# Editing an antibody Fv against a Rhodobacterales monooxygenase

The target is an antibiotic biosynthesis monooxygenase from Rhodobacterales, possibly a single domain of it: MIYLVAMHRAHPGCEGVLKQSLVALIAPTRAEAGCIRYELHEARGHPGRFLFYEVWETQAHLDAHAASAHLAAYNETSRDWIAATELLPLDFVA

The starting binder is an antibody Fv: VH: EVKLEESGGGLVQPGGSMKLSCVASRFNFELNLMNWVRQSPEKGLEWVAQIASKPDNYATHYAESVKGRFTISRDDSKSSVYLQMNNLRAEDTGIYYCTGVSLDNWGQGTLVTVSA VL: DIVMTQAAPSVPVTPGESVSISCRSSKSLEVDFGSSLLYWFLQRPGQSPQLLIYRVSNRASGVPDRFSGSGSGTAFTLRISRVEAEDVGVYYCMQKLEYPFTFGAGTKLELK

Here is the predicted structure of the unmutated complex.
């Protein structure tokens, strides 16, 4: 099991268009092999601060996701809307 | 290739009005935020206004120096952004550029001269 | 408003030399994860501005690797190694942290 958080901060004025783009990733990503969980949240009181919580069966499945056509298309179109991003791998504790 | 083309500039007297246009081609205009940036020898580059896309409710923002006098608008069906400039002053003289959110594609600019 | 300061109005350079151009902001441009919202532009004579560097250190498409950016917080530097004749023009820094977006006054790069 691979656990991670992907965090994104939108530029000023791009909060809505980034949100729309991130929501569009949900269905194709959940259809990928090995996708156990793929959930999007927006920080309360902080429009444009987004978090994906992801659980993948294996590292190979996560690597295939990173190389997927829908993620490549998303990265190309959303690059200009994102002010900051971070990927935080996690260990399961409890 | 992305192309942005500004038009509508020219000579105008103080207190006058002018409307600038910018037409985009080969550009995902509907989702882009559009900016007007002006340039003068005295002040260099100055951001003027921005209009967001439909997912951001077409929100607008203005530089303080133009607030209340200038209105940015867009027509997505024509891939066009506009700048209505009212009550023009000599300090508004400059070359006006349009550009998208990425700031990596700029038009050639249109010259606005405000002179008695 | 955030004031962007480029202390040097011009910098003379000999082709093949390296040069650095400085920019300071009146407020930290830092957002999440150590990212800062600082941009560099080149305007060659008679041309529109061209984006060189976005978010401090990322080169825009088609920009040669002899252009590099660094800095954080309120102090930023554009470095040009092995300057070429086509690099002549005015270099501007800009912040995109908050409205109104603001530019520095520019630094003119001139060949000796």
């Amino acid at each position: 099991m691979i656990y991670l958080v992907a965090m994104h901060r939108a530029h000023p004025g791009c909060e809505g268009v980034l949100k729309q783009s991130l929501v569009a990733l949900i269905a194709p990503t959940r259809a990928e092999a090995g996708c156990i969980r793929y959930e999007l949240h927006e920080a309360r009181g902080h429009p444009g601060r987004f978090l994906f919580y992801e659980v993948w069966e294996t590292q190979a499945h996560l690597d295939a996701h990173a190389a997927s056509a829908h993620l490549a298309a998303y990265n190309e179109t959303s690059r200009d809307w994102i002010a900051a991003t971070e990927l935080l791998p996690l260990d399961f504790v409890a | 290739e992305v192309k942005l083309e500004e038009s509508g500039g020219g000579l105008v007297q103080p207190g006058g009005s002018m409307k600038l246009s910018c037409v985009a081609s080969r550009f995902n205009f509907e989702l882009n935020l559009m900016n007007w940036v002006r340039q003068s020898p005295e002040k260099g580059l100055e951001w003027v206004a921005q209009i967001a896309s439909k997912p951001d409710n077409y929100a607008t923002h203005y530089a303080e120096s133009v607030k209340g006098r200038f209105t940015i608008s867009r027509d997505d069906s024509k891939s066009s952004v506009y700048l209505q400039m009212n009550n023009l002053r000599a300090e508004d003289t400059g070359i006006y550029y349009c550009t998208g959110v990425s700031l990596d594609n700029w038009g050639q600019g249109t010259l606005v001269t405000v002179s008695a | 408003d955030i004031v962007m300061t480029q202390a040097a109005p011009s910098v003379p350079v000999t082709p093949g030399e390296s040069v650095s151009i400085s920019c300071r902001s009146s407020k930290s441009l830092e957002v999440d994860f150590g990212s800062s919202l600082l941009y560099w532009f080149l305007q060659r004579p008679g041309q529109s501005p061209q984006l060189l560097i976005y978010r401090v250190s990322n080169r825009a498409s088609g920009v040669p690797d002899r252009f590099s950016g660094s800095g954080s917080g309120t102090a930023f530097t554009l470095r040009i190694s092995r300057v070429e004749a086509e690099d002549v023009g005015v270099y501007y820094c800009m912040q995109k942290l908050e409205y109104p977006f603001t530019f520095g006054a520019g630094t003119k790069l001139e060949l000796k």

Its heavy (HC) and light (LC) chains are each numbered sequentially. The site centers on the target's H11–C14 loop and the helix beginning at E15. Beside them lie helical D80 and W81, and strands carrying M7–R9, R49 and A83–E86. Every structure and binding effect here comes from computation, not experiment.

## HC D56G

Does HC D56G make the binder stick better? No, predicted binding worsens. In CDR-H2, the aspartate rests against target C14 and G16 and hydrogen-bonds to the backbone of E15, G16 and V17. Glycine only grazes G16. Helix starts expose backbone NH groups that suit a carboxylate, which probably outweighs any repulsion from target E15.

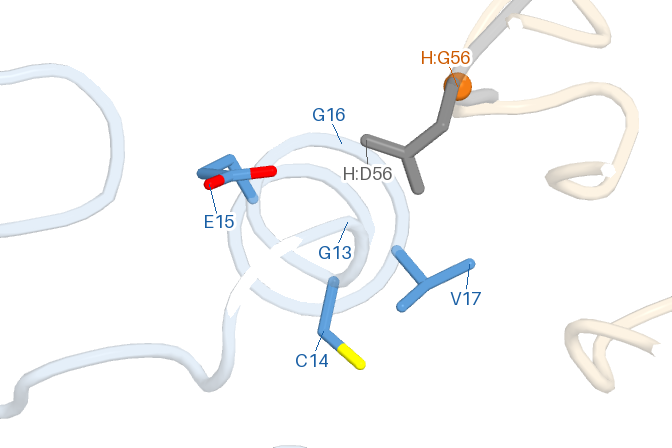
HC D56G beside target G13–V17, with the old side chain gray, the new one orange and target residues blue. Throughout, dashed lines are the polar contacts of just the one model drawn; the text counts only contacts that most of the models share.

## HC D56E

Would swapping in HC D56E improve the working design? No, it is a large predicted setback, and the complex can no longer be placed reliably. Glutamate keeps the charge but adds a carbon, perhaps overshooting the target backbone that aspartate reaches.

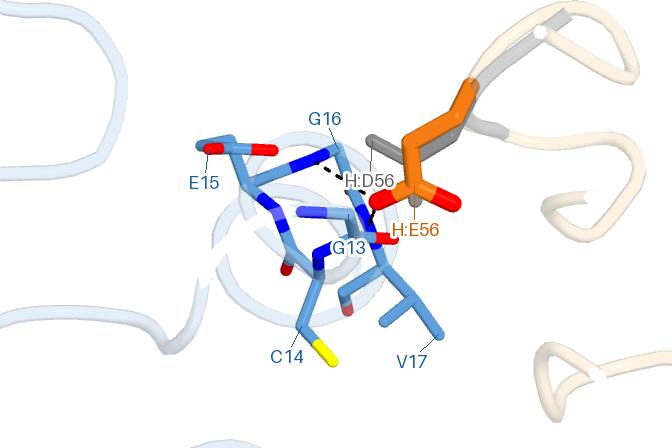
HC D56E beside target G13–V17.

## LC L37G/L97F

Which way does affinity move with LC L37G/L97F? In the model, it stays about level. Glycine gives up the CDR-L1 leucine's packing against target H11 and A83, while either residue at LC 97 only brushes target P12. New contacts, including LC R55 against target H11, may compensate.

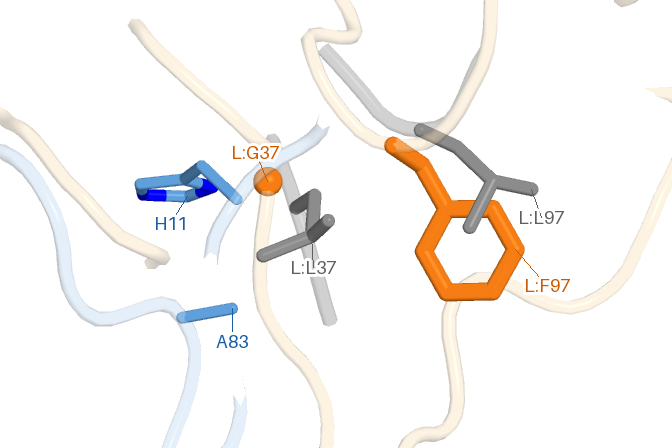
LC L37G/L97F with target H11 and A83.

## HC D56N/LC F33P

Does HC D56N/LC F33P tighten binding? No, predicted binding is far worse, with no trustworthy arrangement of the complex. Asparagine removes the charge at the target's helix start, and proline replaces a CDR-L1 ring that lies across target M7, A84, T85 and E86. Either could be responsible.

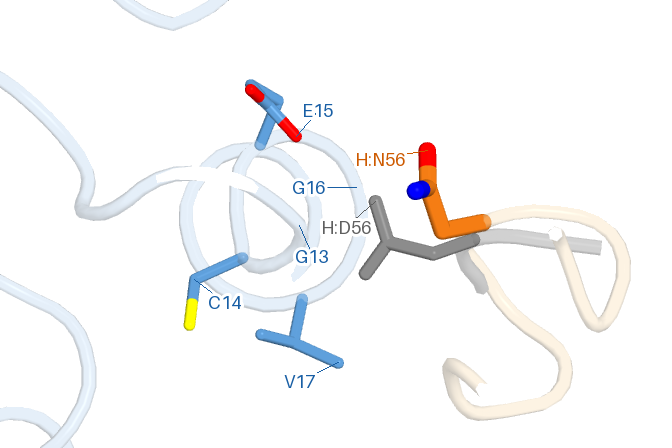
HC D56N beside target G13–V17.

## LC D32P/F33W/L97I

Would LC D32P/F33W/L97I be an upgrade? No, it is a computed setback. Tryptophan covers the same target residues as phenylalanine, and isoleucine stays marginal at target P12. Proline touches target R9 but cannot keep aspartate's salt bridge, and LC S35 loses its hydrogen bond to target A83's backbone. Those polar losses are plausible causes, though no edit is isolated.

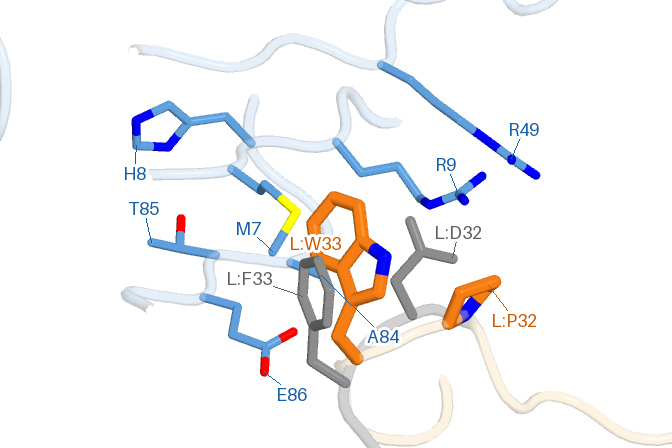
LC F33W and D32P with target M7–R9, R49 and A84–E86.

## HC P55Y/D56H/LC L37Q

Where does affinity go with HC P55Y/D56H/LC L37Q? Sharply downward in the prediction, which finds no dependable binding position. Two rings replace compact residues against target G16, V17 and their neighbors, so crowding is possible. Glutamine also puts a polar group where leucine met target H11 and A83.

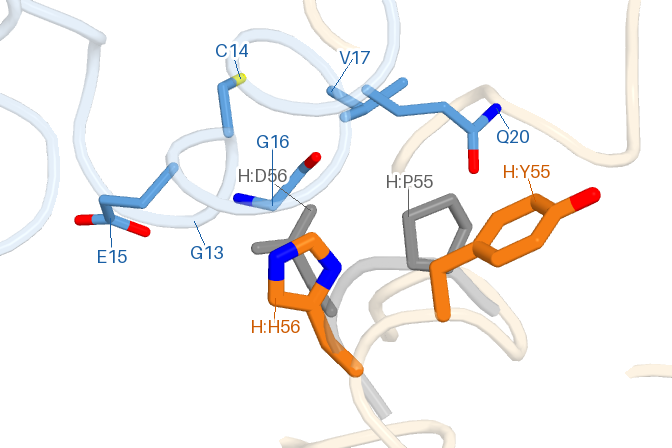
HC D56H and P55Y, overlaid on the earlier design's pose, with target G13–V17 and Q20.

## LC L97F

Does LC L97F alone help the binder stick? No, predicted binding stays roughly where it was. Both side chains merely skim target P12, so this CDR-L3 position seems peripheral.

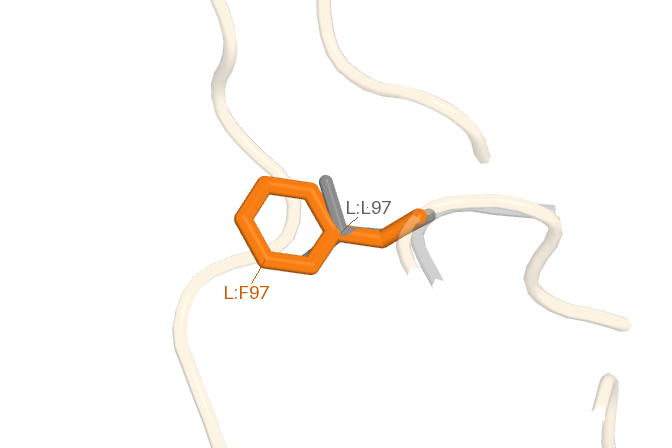
LC L97F, with no target residue near enough to draw.

## HC D104E/LC L37P

Would switching to HC D104E/LC L37P improve things? Yes, it is a predicted improvement and becomes the working design. The edited residues hardly explain it: the CDR-H3 glutamate sits near like-charged target D80, and proline abandons leucine's contacts with target H11 and A83. However, HC V101 now meets target H11 and C14, and LC V31 meets target R9, so the loops may settle more favorably.

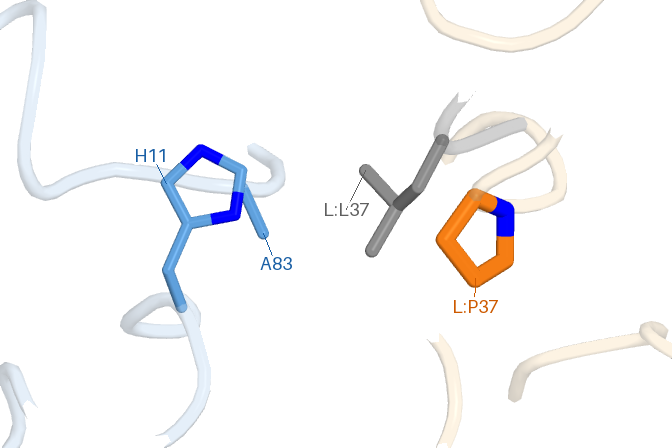
LC L37P with target H11 and A83.

## HC L33H/LC K96S

Which direction does affinity take with HC L33H/LC K96S? Steeply down in the model, leaving the binder's placement uncertain. The CDR-H1 leucine lay against target G13 and C14, and the CDR-L3 lysine against target H11. A polar ring and a much shorter side chain may together undermine the hold on this loop.

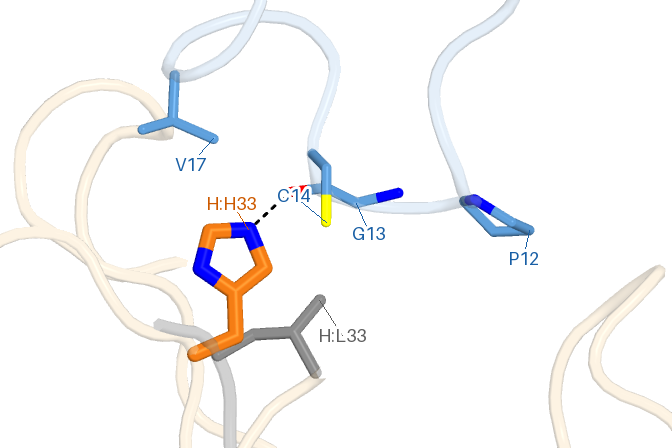
HC L33H with target P12–C14 and V17.

## LC D32E

Does LC D32E strengthen binding? No, it is predicted to weaken it. In the working design, aspartate forms salt bridges with target R9 and R49, while glutamate keeps only R49. With the loop as it stands, the longer side chain seems poorly placed to reach both.

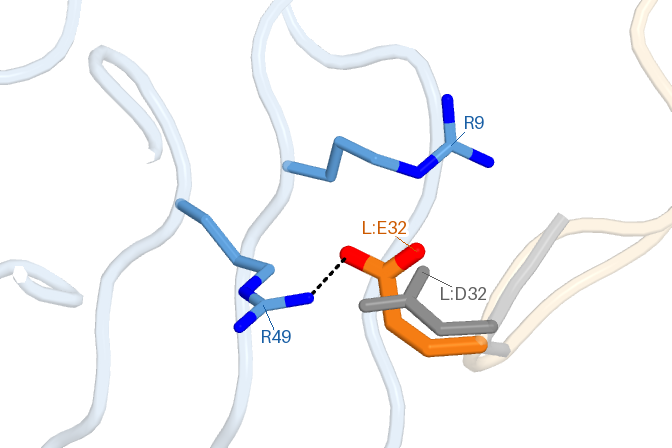
LC D32E with target R9 and R49.

## HC L33Q/LC Y99N

Would HC L33Q/LC Y99N make a better binder? No, the model shows a setback. Glutamine trades leucine's packing on target G13 and C14 for a hydrogen bond to P12's backbone. The CDR-L3 tyrosine rested on target P12 and hydrogen-bonded to the P12 and G13 backbone, whereas asparagine scarcely reaches P12. The new bond apparently cannot cover these losses.

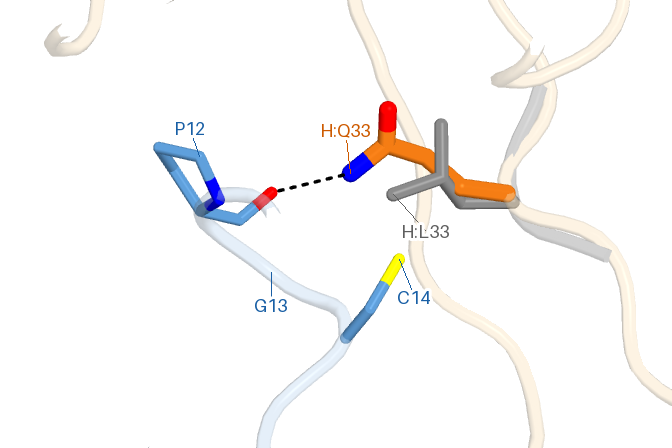
HC L33Q with target P12–C14.

## HC D56M/LC D32Q

How does affinity respond to HC D56M/LC D32Q? Predicted affinity falls a long way, and no convincing complex emerges. Methionine cannot reproduce aspartate's hydrogen bonds at the target's helix start, and neutral glutamine cannot form salt bridges with target R9 and R49. Both losses may contribute.

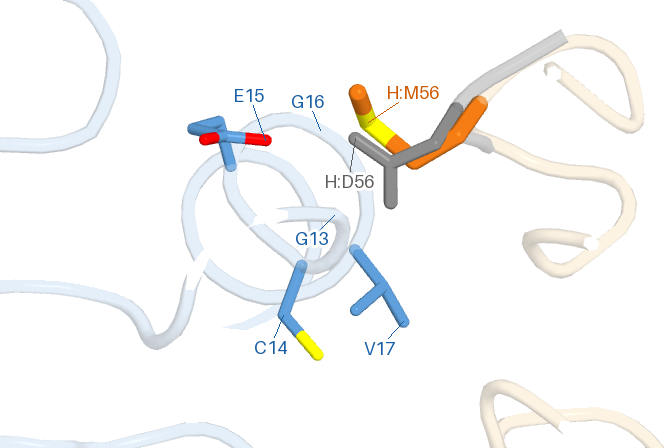
HC D56M, overlaid on the earlier design's pose, with target G13–V17.

## LC K96R

Does LC K96R make the binder hold tighter? Yes, predicted binding improves, and the edit joins the working design. Arginine lies against target H11 just as lysine did, while HC V101 loses touch with target H11 and C14. The flat guanidinium may suit the histidine ring, but the contacts alone do not explain the gain.

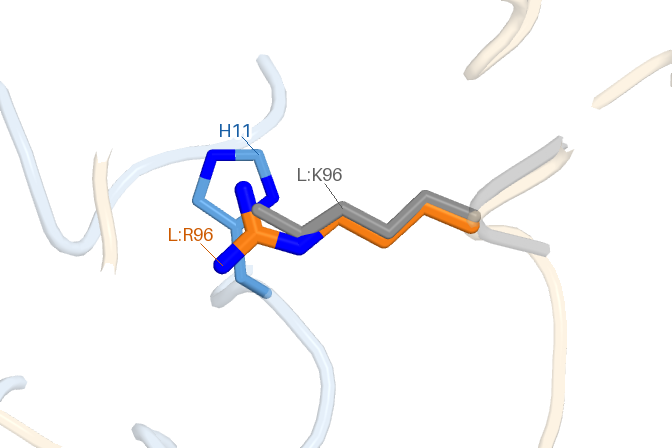
LC K96R with target H11.

## LC Y99N

Would LC Y99N by itself improve the working design? No, it is a computed step back. Tyrosine's packing on target P12 and its hydrogen bonds to the P12 and G13 backbone disappear, and LC F101 also leaves P12. Asparagine is polar too, but evidently lacks the reach and the ring.

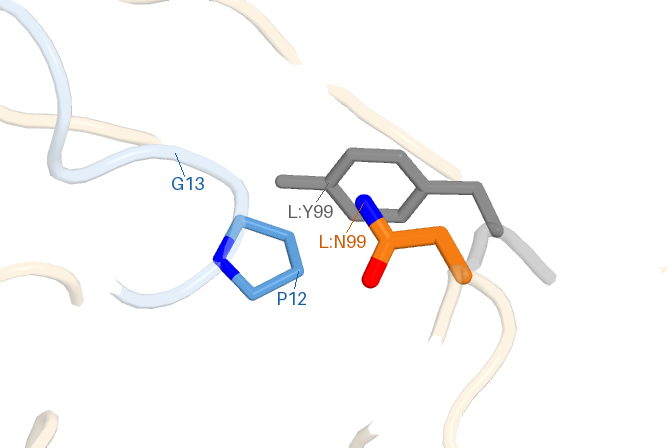
LC Y99N with target P12 and G13.

## HC P55A/LC F33L

Which way does HC P55A/LC F33L move affinity? Downward, by prediction. Alanine keeps proline's contact with target V17 but loses Q20. Leucine retains much of phenylalanine's footprint, including a backbone hydrogen bond to target R9, but loses R9 packing and T85. Both smaller side chains cover less surface, a likely shared cost.

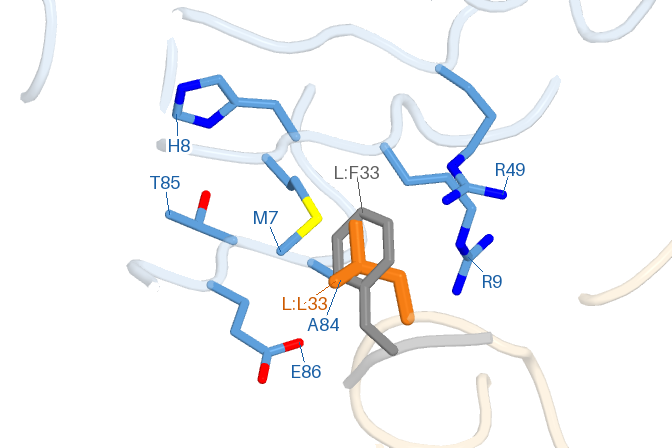
LC F33L with target M7–R9, R49 and A84–E86.

## LC D32E/S36T/P37L

Does LC D32E/S36T/P37L improve the grip? Yes, predicted binding improves, making this the working design. Glutamate now bridges both target R9 and R49 and lies against R9. The restored leucine meets target A83, while threonine, like serine, makes no lasting contact. LC S35 regains its hydrogen bond to target A83's backbone and touches A84, though LC F33 loses its bond to target R9. Since D32E alone hurt earlier, its effect probably depends on its surroundings.

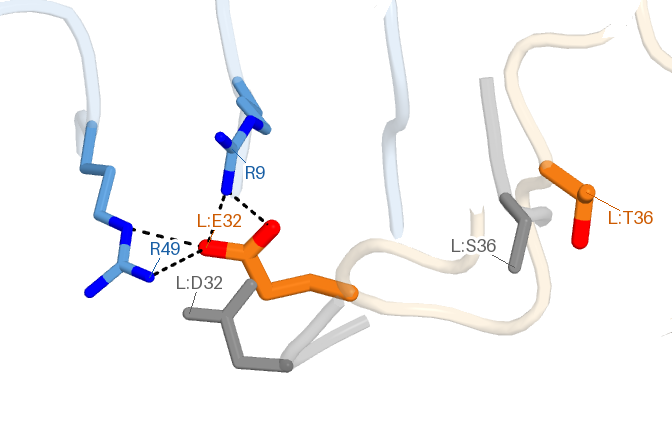
LC D32E and S36T with target R9 and R49.

## LC E32D/S35K

Would trading the working design for LC E32D/S35K pay off? No, it is a predicted setback. Aspartate keeps both salt bridges, shifting its packing from target R9 to R49. Lysine still touches target A84 but loses serine's hydrogen bond to A83's backbone. A small hydroxyl may fit that strand better, although the two effects cannot be separated.

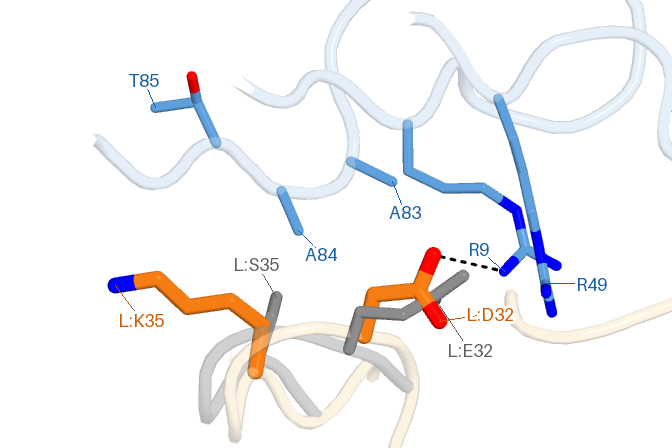
LC E32D/S35K with target R9, R49 and A83–T85.

## HC D56N/LC F33A

Where does HC D56N/LC F33A take affinity? Down, in the model. Asparagine still hydrogen-bonds to the backbone of target G16 and V17, and also bonds with G13 and E15. Alanine keeps only target E86 from phenylalanine's broad patch. The missing ring is the more visible loss, but removing the charge may matter too.

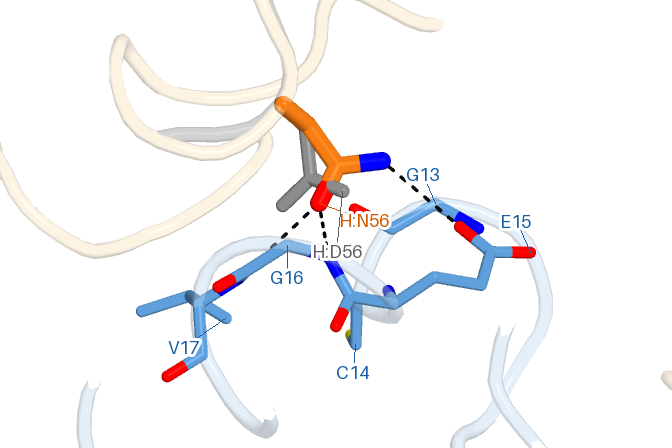
HC D56N beside target G13–V17.

## What this target wants

The best design carries HC D104E and LC D32E/S36T/K96R, with leucine back at LC 37. Its modelled interface is confident, and it is predicted to bind far better than the start.

Final sequence: VH: EVKLEESGGGLVQPGGSMKLSCVASRFNFELNLMNWVRQSPEKGLEWVAQIASKPDNYATHYAESVKGRFTISRDDSKSSVYLQMNNLRAEDTGIYYCTGVSLENWGQGTLVTVSA VL: DIVMTQAAPSVPVTPGESVSISCRSSKSLEVEFGSTLLYWFLQRPGQSPQLLIYRVSNRASGVPDRFSGSGSGTAFTLRISRVEAEDVGVYYCMQRLEYPFTFGAGTKLELK

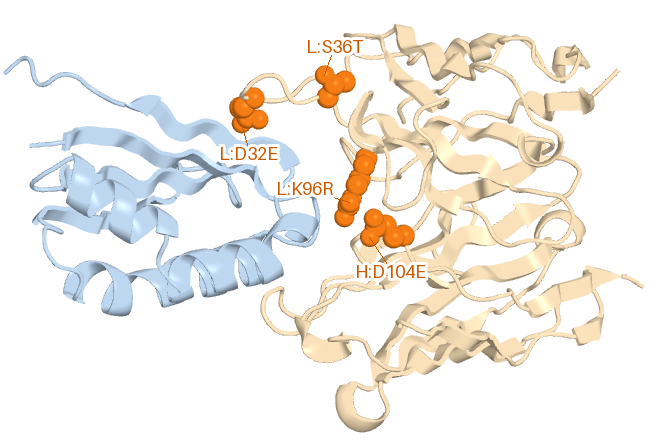
The whole final complex, with the target pale blue, the binder pale orange and side chains that differ from the start as orange spheres.

At the target's helix start, the predictions favor a short hydrogen-bond acceptor: aspartate at HC 56, with proline beside it at HC 55. Along the target's H11–C14 loop, they favor arginine at LC 96, tyrosine at LC 99 and leucine at HC 33. HC L31, V101 and S102 cover the target's D80–W81 patch, though none was varied.

Across the strands, they favor an acid at LC 32 that reaches both target R9 and R49, a broad phenylalanine ring at LC 33, and serine at LC 35 bonding to target A83's backbone. The support for HC 33, HC 55, LC 33 and LC 35 comes only from combined edits. LC 37 is more forgiving, and LC 97 appears to matter little.

The predictions argue against lengthening or removing the HC 56 side chain, neutralizing LC 32, and shrinking LC 33 or LC 99.